The exposed edge of a β-sheet poses a problem of both shape and chemistry. Its backbone offers hydrogen bonds that a partner must take over from water, while the side chains beside it, some greasy and some polar, each need a suitable neighbour. Such an edge was the site chosen on an endodeoxyribonuclease of the RusA family from Beograduvirus, and the partner was a 79-residue minibinder. All structures and effects on binding described here were inferred by computation, and none was observed in an experiment.

The target sequence, possibly one domain of the protein, was: MGAGRVFTMHIYKLPLPPSLNRIWRAVNGGVKLSKDARAWNAKAAAALPTGRVVTLKGRLRVTIFVHGPLKLKAVAFDIGNREKILCDLLTKQRVWEDDSQIDELLIFRGACEGQGFVVVQIEELT

The starting binder was: SLLDDIVDYLQQFPNVTITIDEEDNTLIVRAPDDDDDGEKEVTLKLDEDPKIIKKKIKFFLKNGGPPSELTAEELEALQ

In silico complex, binder last:
């Protein structure tokens, strides 16, 4: 009986998402995605493997490392206002089926580098 | 830990999937194959120095082929 424990983790590197307050803008009669949010969505989708993304169906632990741009190295910027647009994109790109699969969500500050980016680690819990 | 060390190392490489089988003490690394729309894969044993394991992962990710084992000379040639 091969009952050994198997650990599986998927690691993606994506451009730094815009903060929550820059995602929507008000227009006549409603709201629209901002220019920054639309640009980020396109860039992030292009950074994911096309046609080879396995859609995850089980329970997930998601860990996000937020690496700010180097110009913000001396500033304690917020790390917890970028995850909604990130998770929405991963759902739309079929990395997983739905955000409700996430049982554990961890967000950490990474080192500031270049123009910023995020590393997303997705561990299959089941 | 070795797992944490490998995961930290892999943050610099996009679109990597790892699977560790604790019974067999093996690491499977999968990544997109730059030459086609497929996926490349290598299986490594975790009974080596973490530095050697990292060099084998780097060689695999850079060179695209599935070298199952590297000699000491090949590892020495990697940056």
């Amino acid at each position: 009986m091969g009952a050994g424990r198997v650990f599986t983790m998927h690691i993606y590197k994506l451009p730094l998402p815009p903060s929550l307050n820059r995602i929507w803008r008000a227009v006549n009669g409603g709201v629209k995605l901002s220019k920054d949010a639309r640009a980020w969505n396109a860039k992030a989708a292009a950074a994911l493997p096309t046609g080879r993304v396995v859609t995850l169906k089980g329970r997930l632990r998601v860990t996000i490392f937020v690496h700010g741009p180097l110009k913000l190295k001396a500033v304690a910027f917020d790390i917890g206002n970028r995850e909604k647009i990130l998770c929405d994109l991963l759902t739309k790109q079929r990395v997983w089926e739905d955000d409700s699969q996430i049982d554990e969500l961890l967000i950490f500050r990474g080192a500031c580098e270049g123009q910023g980016f995020v590393v997303v680690q997705i561990e299959e819990l089941t | 830990s070795l797992l944490d060390d490998i995961v930290d190392y892999l943050q610099q490489f996009p679109n990597v999937t790892i699977t560790i089988d604790e019974e067999d003490n093996t690491l499977i690394v999968r990544a997109p194959d730059d030459d086609d729309d497929g996926e490349k894969e290598v299986t490594l044993k975790l009974d080596e120095d973490p530095k050697i394991i990292k060099k084998k992962i780097k060689f695999f990710l850079k060179n695209g082929g599935p070298p199952s084992e590297l000699t000491a000379e090949e590892l020495e040639a990697l940056q």

The binder's first strand, residues 15 to 21, paired with the target strand running from Val6 to Lys13. Its first helix lay against the target's Phe7, Met9 and Ile11, and an acidic loop reached the target's Arg52. At each step a script swapped binder residues in the reference, the best design so far, and the result was compared with that reference. Below, swapped residues always belong to the binder and the residues they touch to the target.

The first step combined Asn15Gln with Asp33Tyr. Asn15 had hydrogen-bonded to the backbones of Ile11 and Ala47 and rested against Tyr12 and Pro49, whereas Asp33 only grazed Arg52. The pair was predicted to impair binding. Gln15 bonded to Tyr12 and reached Arg52 but lost both original hydrogen bonds, and Tyr33 found no lasting partner. The longer amide may have fitted this end of the strand less well.

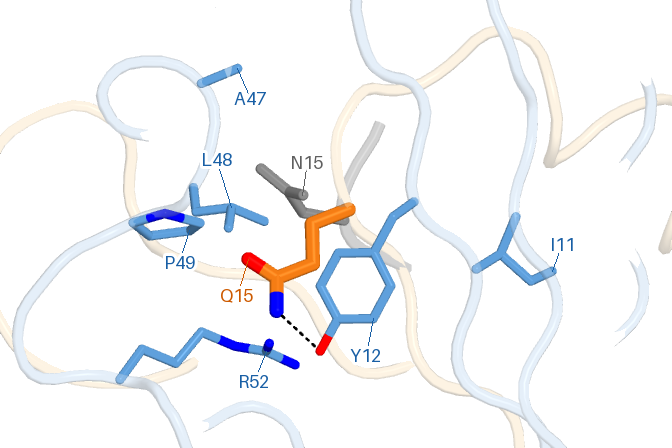
Asn15Gln near the target's Ile11, Tyr12, Ala47 and Pro49, with the old side chain gray, the new one orange and target residues blue. Only one of the repeated predictions is pictured each time, with dashes for its possible hydrogen bonds; the text goes by what most predictions agree on, which may be fewer bonds.

Val16Arg, Ile20Val, Asp36Glu and Glu39Ala came next. Val16 and Ile20 had paired through their backbones with Ile11 and Phe7, and Ile20 also leaned on the Phe7 ring. The backbone of Asp36 bonded to Arg52, which Glu39 brushed. Predicted binding was greatly impaired, and the binder could not be placed reliably. One possible cause was the loss of a β-branched, strand-favoring residue at position 16.

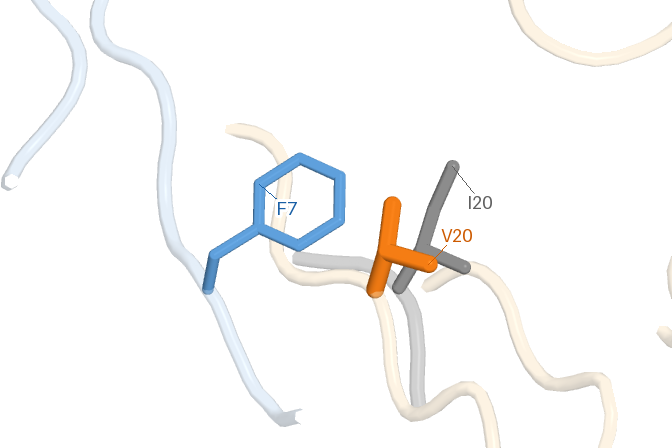
Ile20Val beside the target's Phe7.

Gln11Leu and Pro32Leu replaced residues that had lain against Val119 and Pro49, respectively. This step was predicted to impair binding. It yielded no dependable model of the complex, so neither leucine could be singled out.

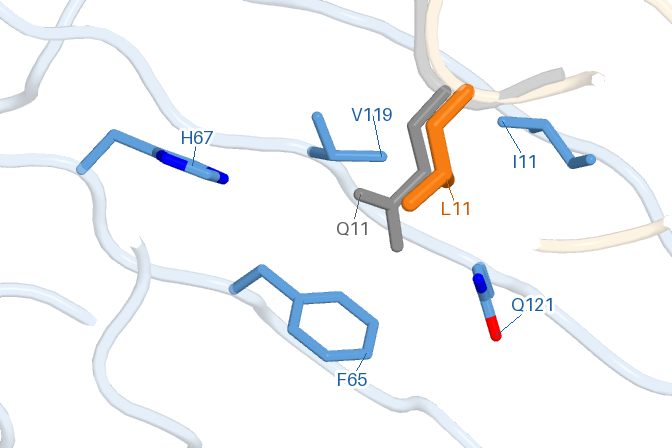
Gln11Leu near the target's Phe65, Val119 and Gln121.

Leu3Ile altered a helix residue touching Phe7, and Lys51Ser one with no persistent target contact. Together they were predicted to improve binding, and this design became the reference. Ile3 still met Phe7, and the binder's Val7 now joined it. Better nonpolar cover of the ring was a plausible reason, although the serine may also have contributed.

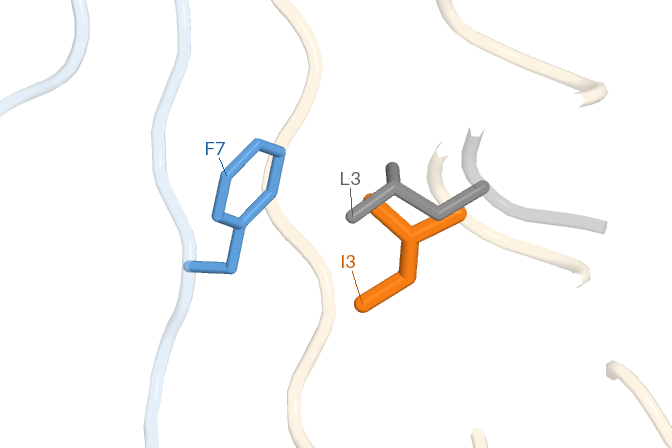
Leu3Ile beside the target's Phe7.

The next step paired Gln11Arg, at the contact with Val119, with Asp37Gly, where the aspartate now only skimmed Thr50, Gly51 and Arg52. Predicted binding was essentially unchanged, and the reference was kept. Arg11 lay along Phe65 and Val119 and hydrogen-bonded to Gln121, while Gly37 remained peripheral. A long side chain with a polar tip seemed acceptable at position 11, but the added contacts brought no net gain.

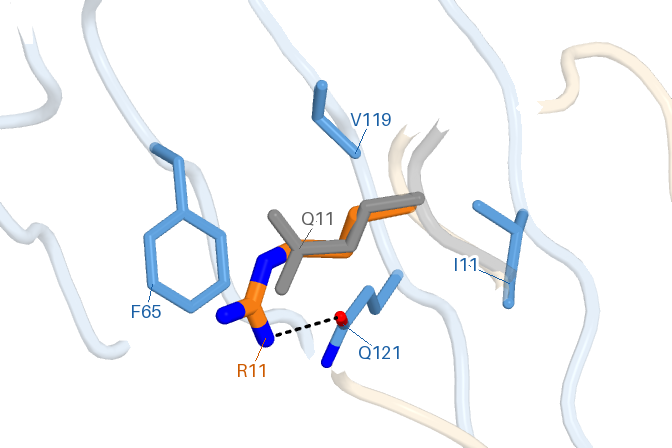
Gln11Arg with the target's Phe65, Val119 and Gln121.

Pro14Asn and Ile18Leu followed. Pro14 had made slight contact with Ile11 and Lys13, and Ile18 had pressed on Phe7 while pairing with the Met9 backbone. The swaps were predicted to impair binding. Asn14 gained hydrogen bonds to the backbones of Lys13 and Ala47, but Leu18 kept only its backbone pairing, and the binder's Val7 also left Phe7. Moving the side-chain branch at position 18 probably loosened the nonpolar packing.

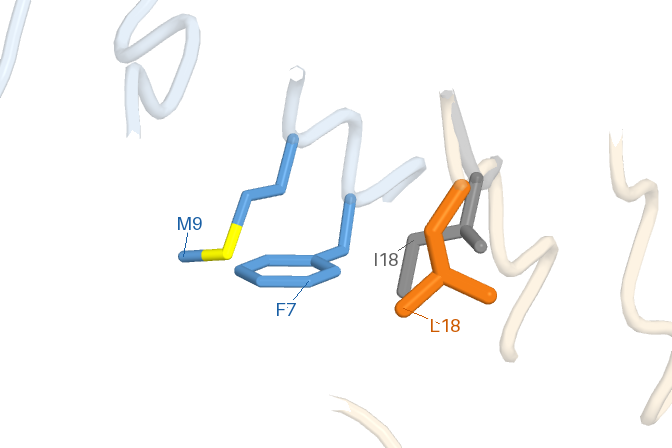
Ile18Leu beside the target's Phe7 and Met9.

Asn15Gly, Glu23Lys, Gly38Glu and Phe59Glu were then made together. Asn15 had engaged Ile11, Ala47 and Pro49, Glu23 had touched Gly4, and the other two had no regular partner. The prediction was a severe impairment of binding, with no trustworthy arrangement of the complex. Glycine may have slackened the strand, or a charge in place of Phe59 may have disturbed the binder's own fold.

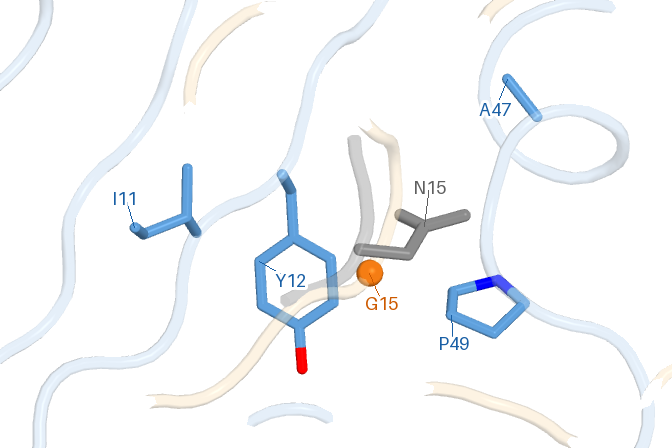
Asn15Gly near the target's Ile11, Tyr12, Ala47 and Pro49.

Another step combined Asn15Gly with Ile20Val, Asp37Gly and Gly38Glu, changing the same Asn15 contacts, the strand residue on Phe7 and two loop residues with little or no contact. These swaps were predicted to impair binding greatly. Val20 preserved its contacts, Gly37 paired with the Arg52 backbone, and Glu38 formed a salt bridge with Arg52. Gly15, however, almost lost touch with the target, and the binder's Ile3, Val7 and Ile18 all came off Phe7. Gains in the loop apparently could not repay these losses.

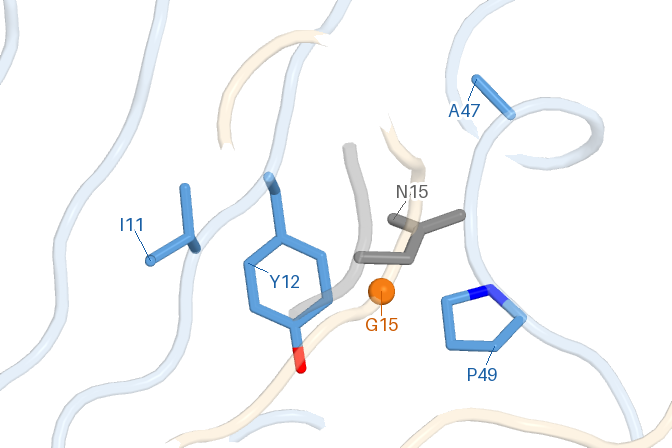
Asn15Gly with the target's Ile11, Ala47 and Pro49.

Ile3Tyr and Leu10Trp put aromatic rings in place of helix residues that had rested on Phe7 and Ile11. Binding was predicted to be much impaired. No credible complex emerged, perhaps because the space between helix and sheet could not accept so much bulk.

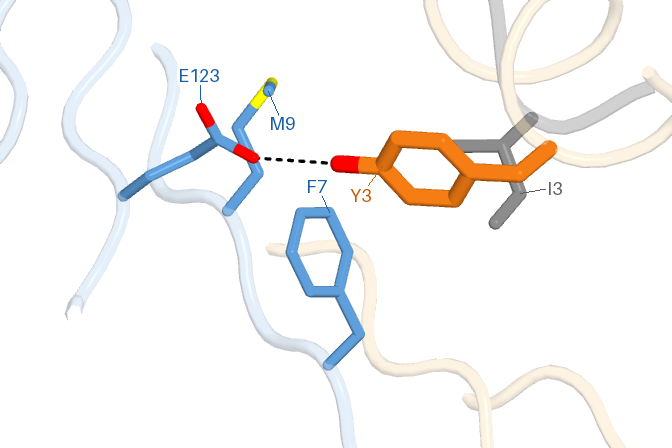
Ile3Tyr near the target's Phe7, Met9 and Glu123.

Pro14Tyr, Glu22Gln, Glu23Leu and Asp37Trp all fell in loops. Glu22 had lain against Arg5 and paired with its backbone, Glu23 had met Gly4, and Pro14 and Asp37 had made only glancing contacts. A large impairment of binding was predicted. The binder's position was left uncertain, and there were no contacts from which to read a cause.

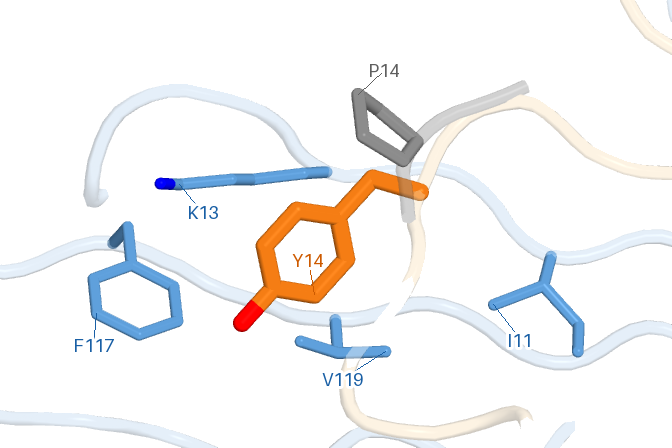
Pro14Tyr near the target's Ile11, Lys13, Phe117 and Val119.

Thr19Ala and Glu22Val changed the hydrogen-bonding partner of Thr8 and the residue lying against Arg5. This combination was predicted to impair binding. Ala19 had no hydroxyl to offer Thr8, Val22 retained only the backbone bond to Arg5, and the binder's Asn15 lost its bond to Ala47. Backbone pairing seemed to need support from the side chains.

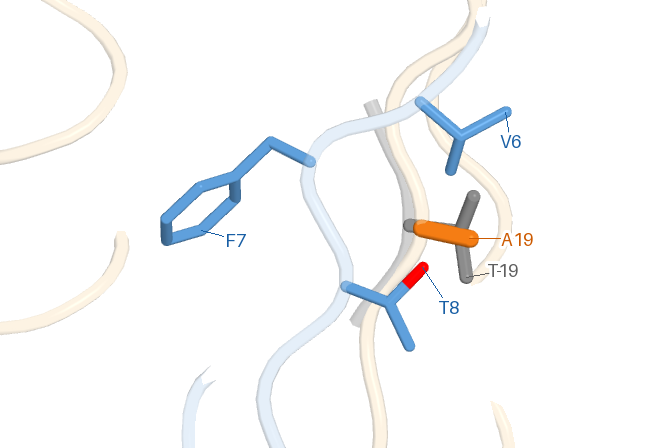
Thr19Ala opposite the target's Val6, Phe7 and Thr8.

Val7Leu and Gln11Leu acted on successive helical turns, where Val7 had touched Phe7 and Met9 and Gln11 had touched Val119. They were predicted to impair binding severely, and the complex could not be modelled with confidence. Both designs containing Leu11 had thus fared poorly, suggesting that a purely nonpolar side chain did not suit a position near the target's Gln121.

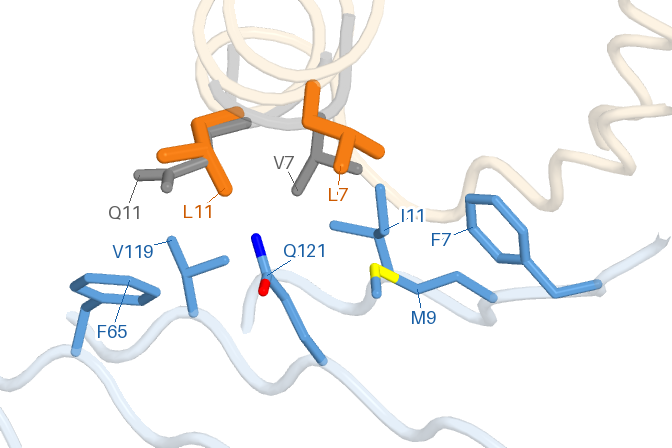
Val7Leu and Gln11Leu facing the target's Phe7, Met9, Val119 and Gln121.

Val7Ala, Ile20Val, Glu22Leu and Glu23Met involved the helix contact with Phe7 and Met9 and the run of contacts with Phe7, Arg5 and Gly4. Predicted binding was impaired. The last three positions kept their partners, but Ala7 hardly reached the target, and the binder's Ile18 slipped off Phe7. A methyl group was probably too small to fill position 7.

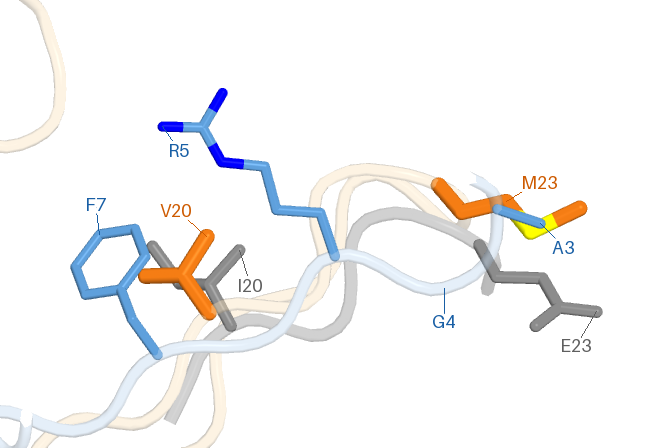
Ile20Val and Glu23Met along the target's Gly4, Arg5 and Phe7.

Val7Tyr and Leu10Val enlarged the residue over Phe7 and Met9 and shortened the one over Ile11. The pair was predicted to impair binding greatly. No reliable placement was found, so crowding by the tyrosine and a gap left by the valine both remained conjectures.

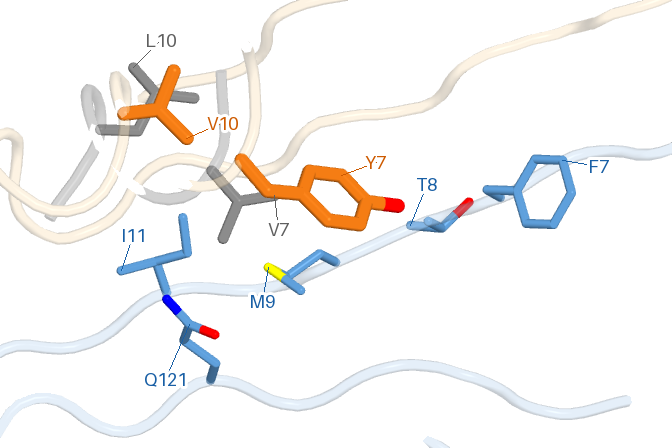
Val7Tyr and Leu10Val facing the target's Phe7, Met9 and Ile11.

Val7Ile, Pro14Asn, Val16Ile and Ile20Val came together. Val7 had covered Phe7 and Met9, Pro14 had brushed Ile11 and Lys13, and Val16 and Ile20 had paired with Ile11 and Phe7. This step was predicted to improve binding, and all four swaps entered the reference. Ile7, Ile16 and Val20 kept their predecessors' contacts, while Asn14 bonded to the backbones of Lys13 and Ala47. The binder's Ile18 shifted from Phe7 onto Met9, and its Asp21 met Val6. Small adjustments that preserved β-branching may have refined the fit. Since Asn14 and Val20 had also appeared in poorer designs, neither guaranteed a gain.

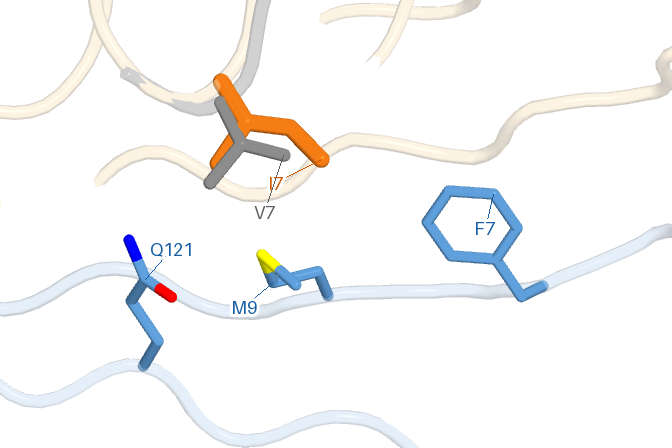
Val7Ile beside the target's Phe7, Met9 and Gln121.

Phe13Met and Ile18Trp replaced a loop residue at the fringe of Ile11 and Lys13 and the strand residue that paired with and covered Met9. Computed binding was severely impaired, and no convincing complex was obtained. The indole was plausibly too large for a position where even leucine had accompanied a loss.

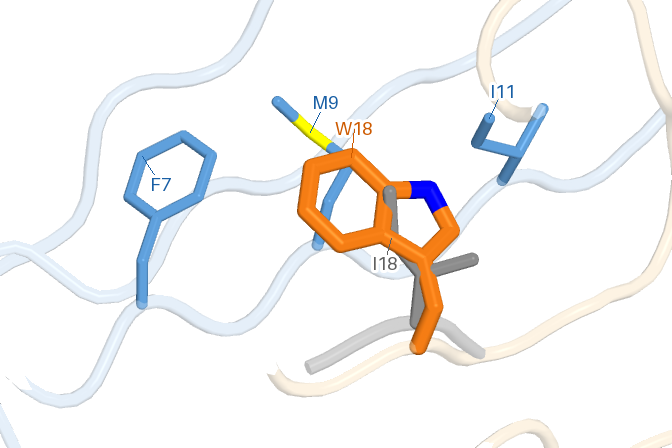
Ile18Trp near the target's Phe7, Met9 and Ile11.

Gln11Asn shortened a residue that now lay on both Phe65 and Val119, and Ile16Arg changed the backbone partner of Ile11. The swaps were predicted to impair binding greatly. Asn11 bonded to Gln121 and kept Val119 but lost Phe65, and the binder's Ile3 left Phe7. Arg16 still paired with Ile11, so any harm it did may have lain in how the strand sat within the binder.

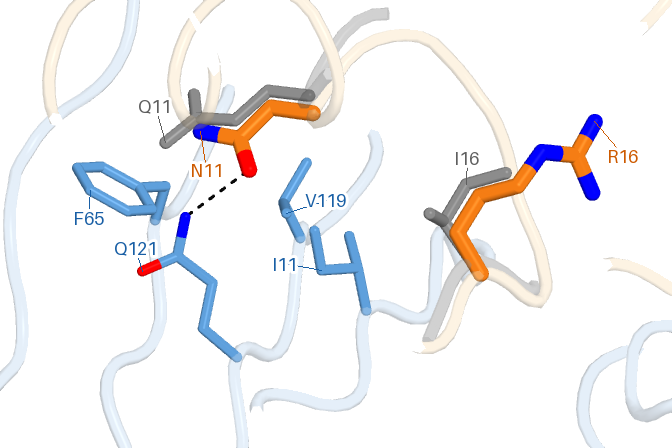
Gln11Asn and Ile16Arg with the target's Ile11, Phe65, Val119 and Gln121.

Gln11Glu, Asn14Glu, Asn15Met and Glu22Asp were tried next. Gln11 had touched Phe65 and Val119, the two asparagines had bonded to the backbones of Lys13, Ala47 and Ile11, and Glu22 had engaged Gly4 and Arg5. Here the prediction was a large impairment of binding. Glu11 traded Phe65 for a bond to Gln121, Glu14 held only a backbone bond to Lys13, Met15 merely rested on Tyr12 and Pro49, and Asp22 no longer lay against Arg5. The loss of short amides suited to bonding with backbone probably contributed.

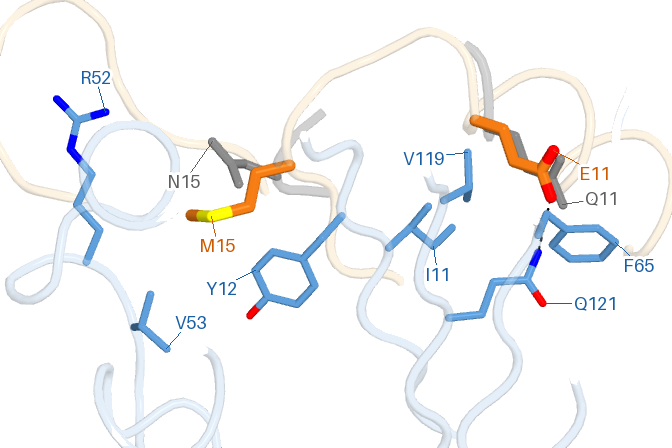
Gln11Glu and Asn15Met among the target's Ile11, Tyr12, Phe65, Val119 and Gln121.

Glu23Arg and Leu44Arg replaced a residue that by now scarcely reached Gly4 and one with no sustained target contact. They were predicted to improve binding, and both were adopted. Arg23 settled against Gly4, while Arg44 stayed off the interface. The binder's Pro50 met Phe7, its Asn15 met Tyr12, and its Asn14 paired with the Lys13 backbone. Meanwhile its Ile3, Ile7 and Gln11 lost touch with Phe7, Met9 and Phe65, respectively. The binder seemed to have reseated itself, though the contacts did not explain why.

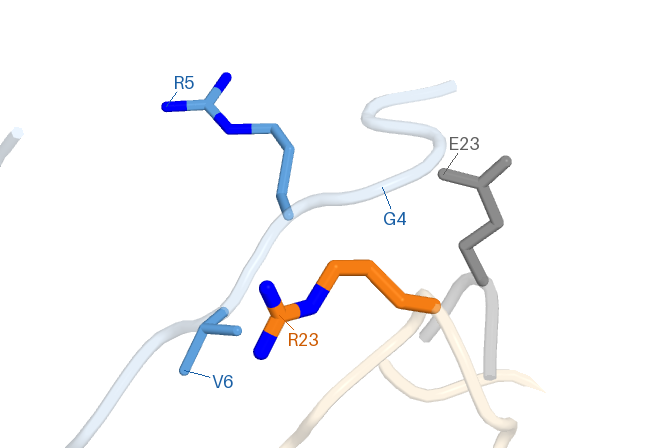
Glu23Arg beside the target's Gly4, Arg5 and Val6.

That design was the best overall and was predicted to bind far better than the start, with a confidently modelled interface. It carried Leu3Ile, Val7Ile, Pro14Asn, Val16Ile, Ile20Val, Glu23Arg, Leu44Arg and Lys51Ser.

The final sequence was: SLIDDIIDYLQQFNNITITVDERDNTLIVRAPDDDDDGEKEVTRKLDEDPSIIKKKIKFFLKNGGPPSELTAEELEALQ

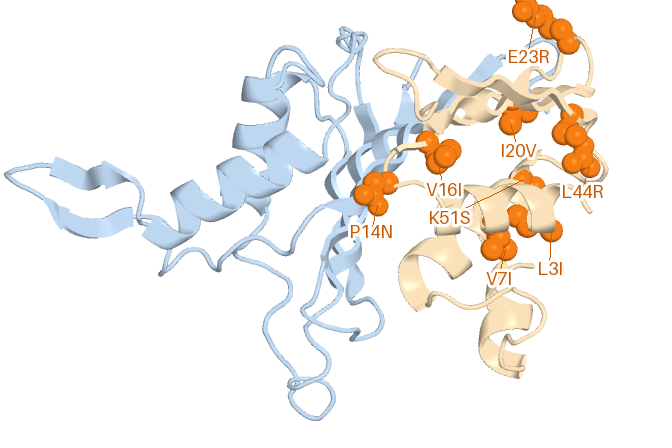
The final complex, with the target pale blue, the binder pale orange and side chains that differ from the start as orange spheres.

For this target, the predictions favored a binder strand paired with the backbone of Arg5, Phe7, Met9 and Ile11. The preferred binder residues were β-branched and nonpolar at 16, 18 and 20, threonines at 17 and 19 to bond with the target's His10 and Thr8, and asparagines at 14 and 15. They also favored medium-sized aliphatic side chains at binder positions 3, 7 and 10, and a long, polar-tipped one at 11.

In the final model, the binder's second helix supplied much of the remaining cover. Its Pro50, Lys54 and Ile57 lay over the target's Phe7 and Met9, its Leu61 sat among Ile11, Phe65, Val119 and Gln121, and its Lys58 and Lys62 rested on Phe65. Lys54 also formed a salt bridge with the target's Glu123, though close to the like charge of Arg61. None of these positions was varied.

The predictions disfavored aromatic bulk at binder positions 3, 7, 10 and 18, alanine at 7 or 19, leucine at 11, arginine at 16 and replacement of Asn15, and they did not reward extra contacts with the target's Arg52. Because swaps were always made in groups, each of these preferences remained an inference.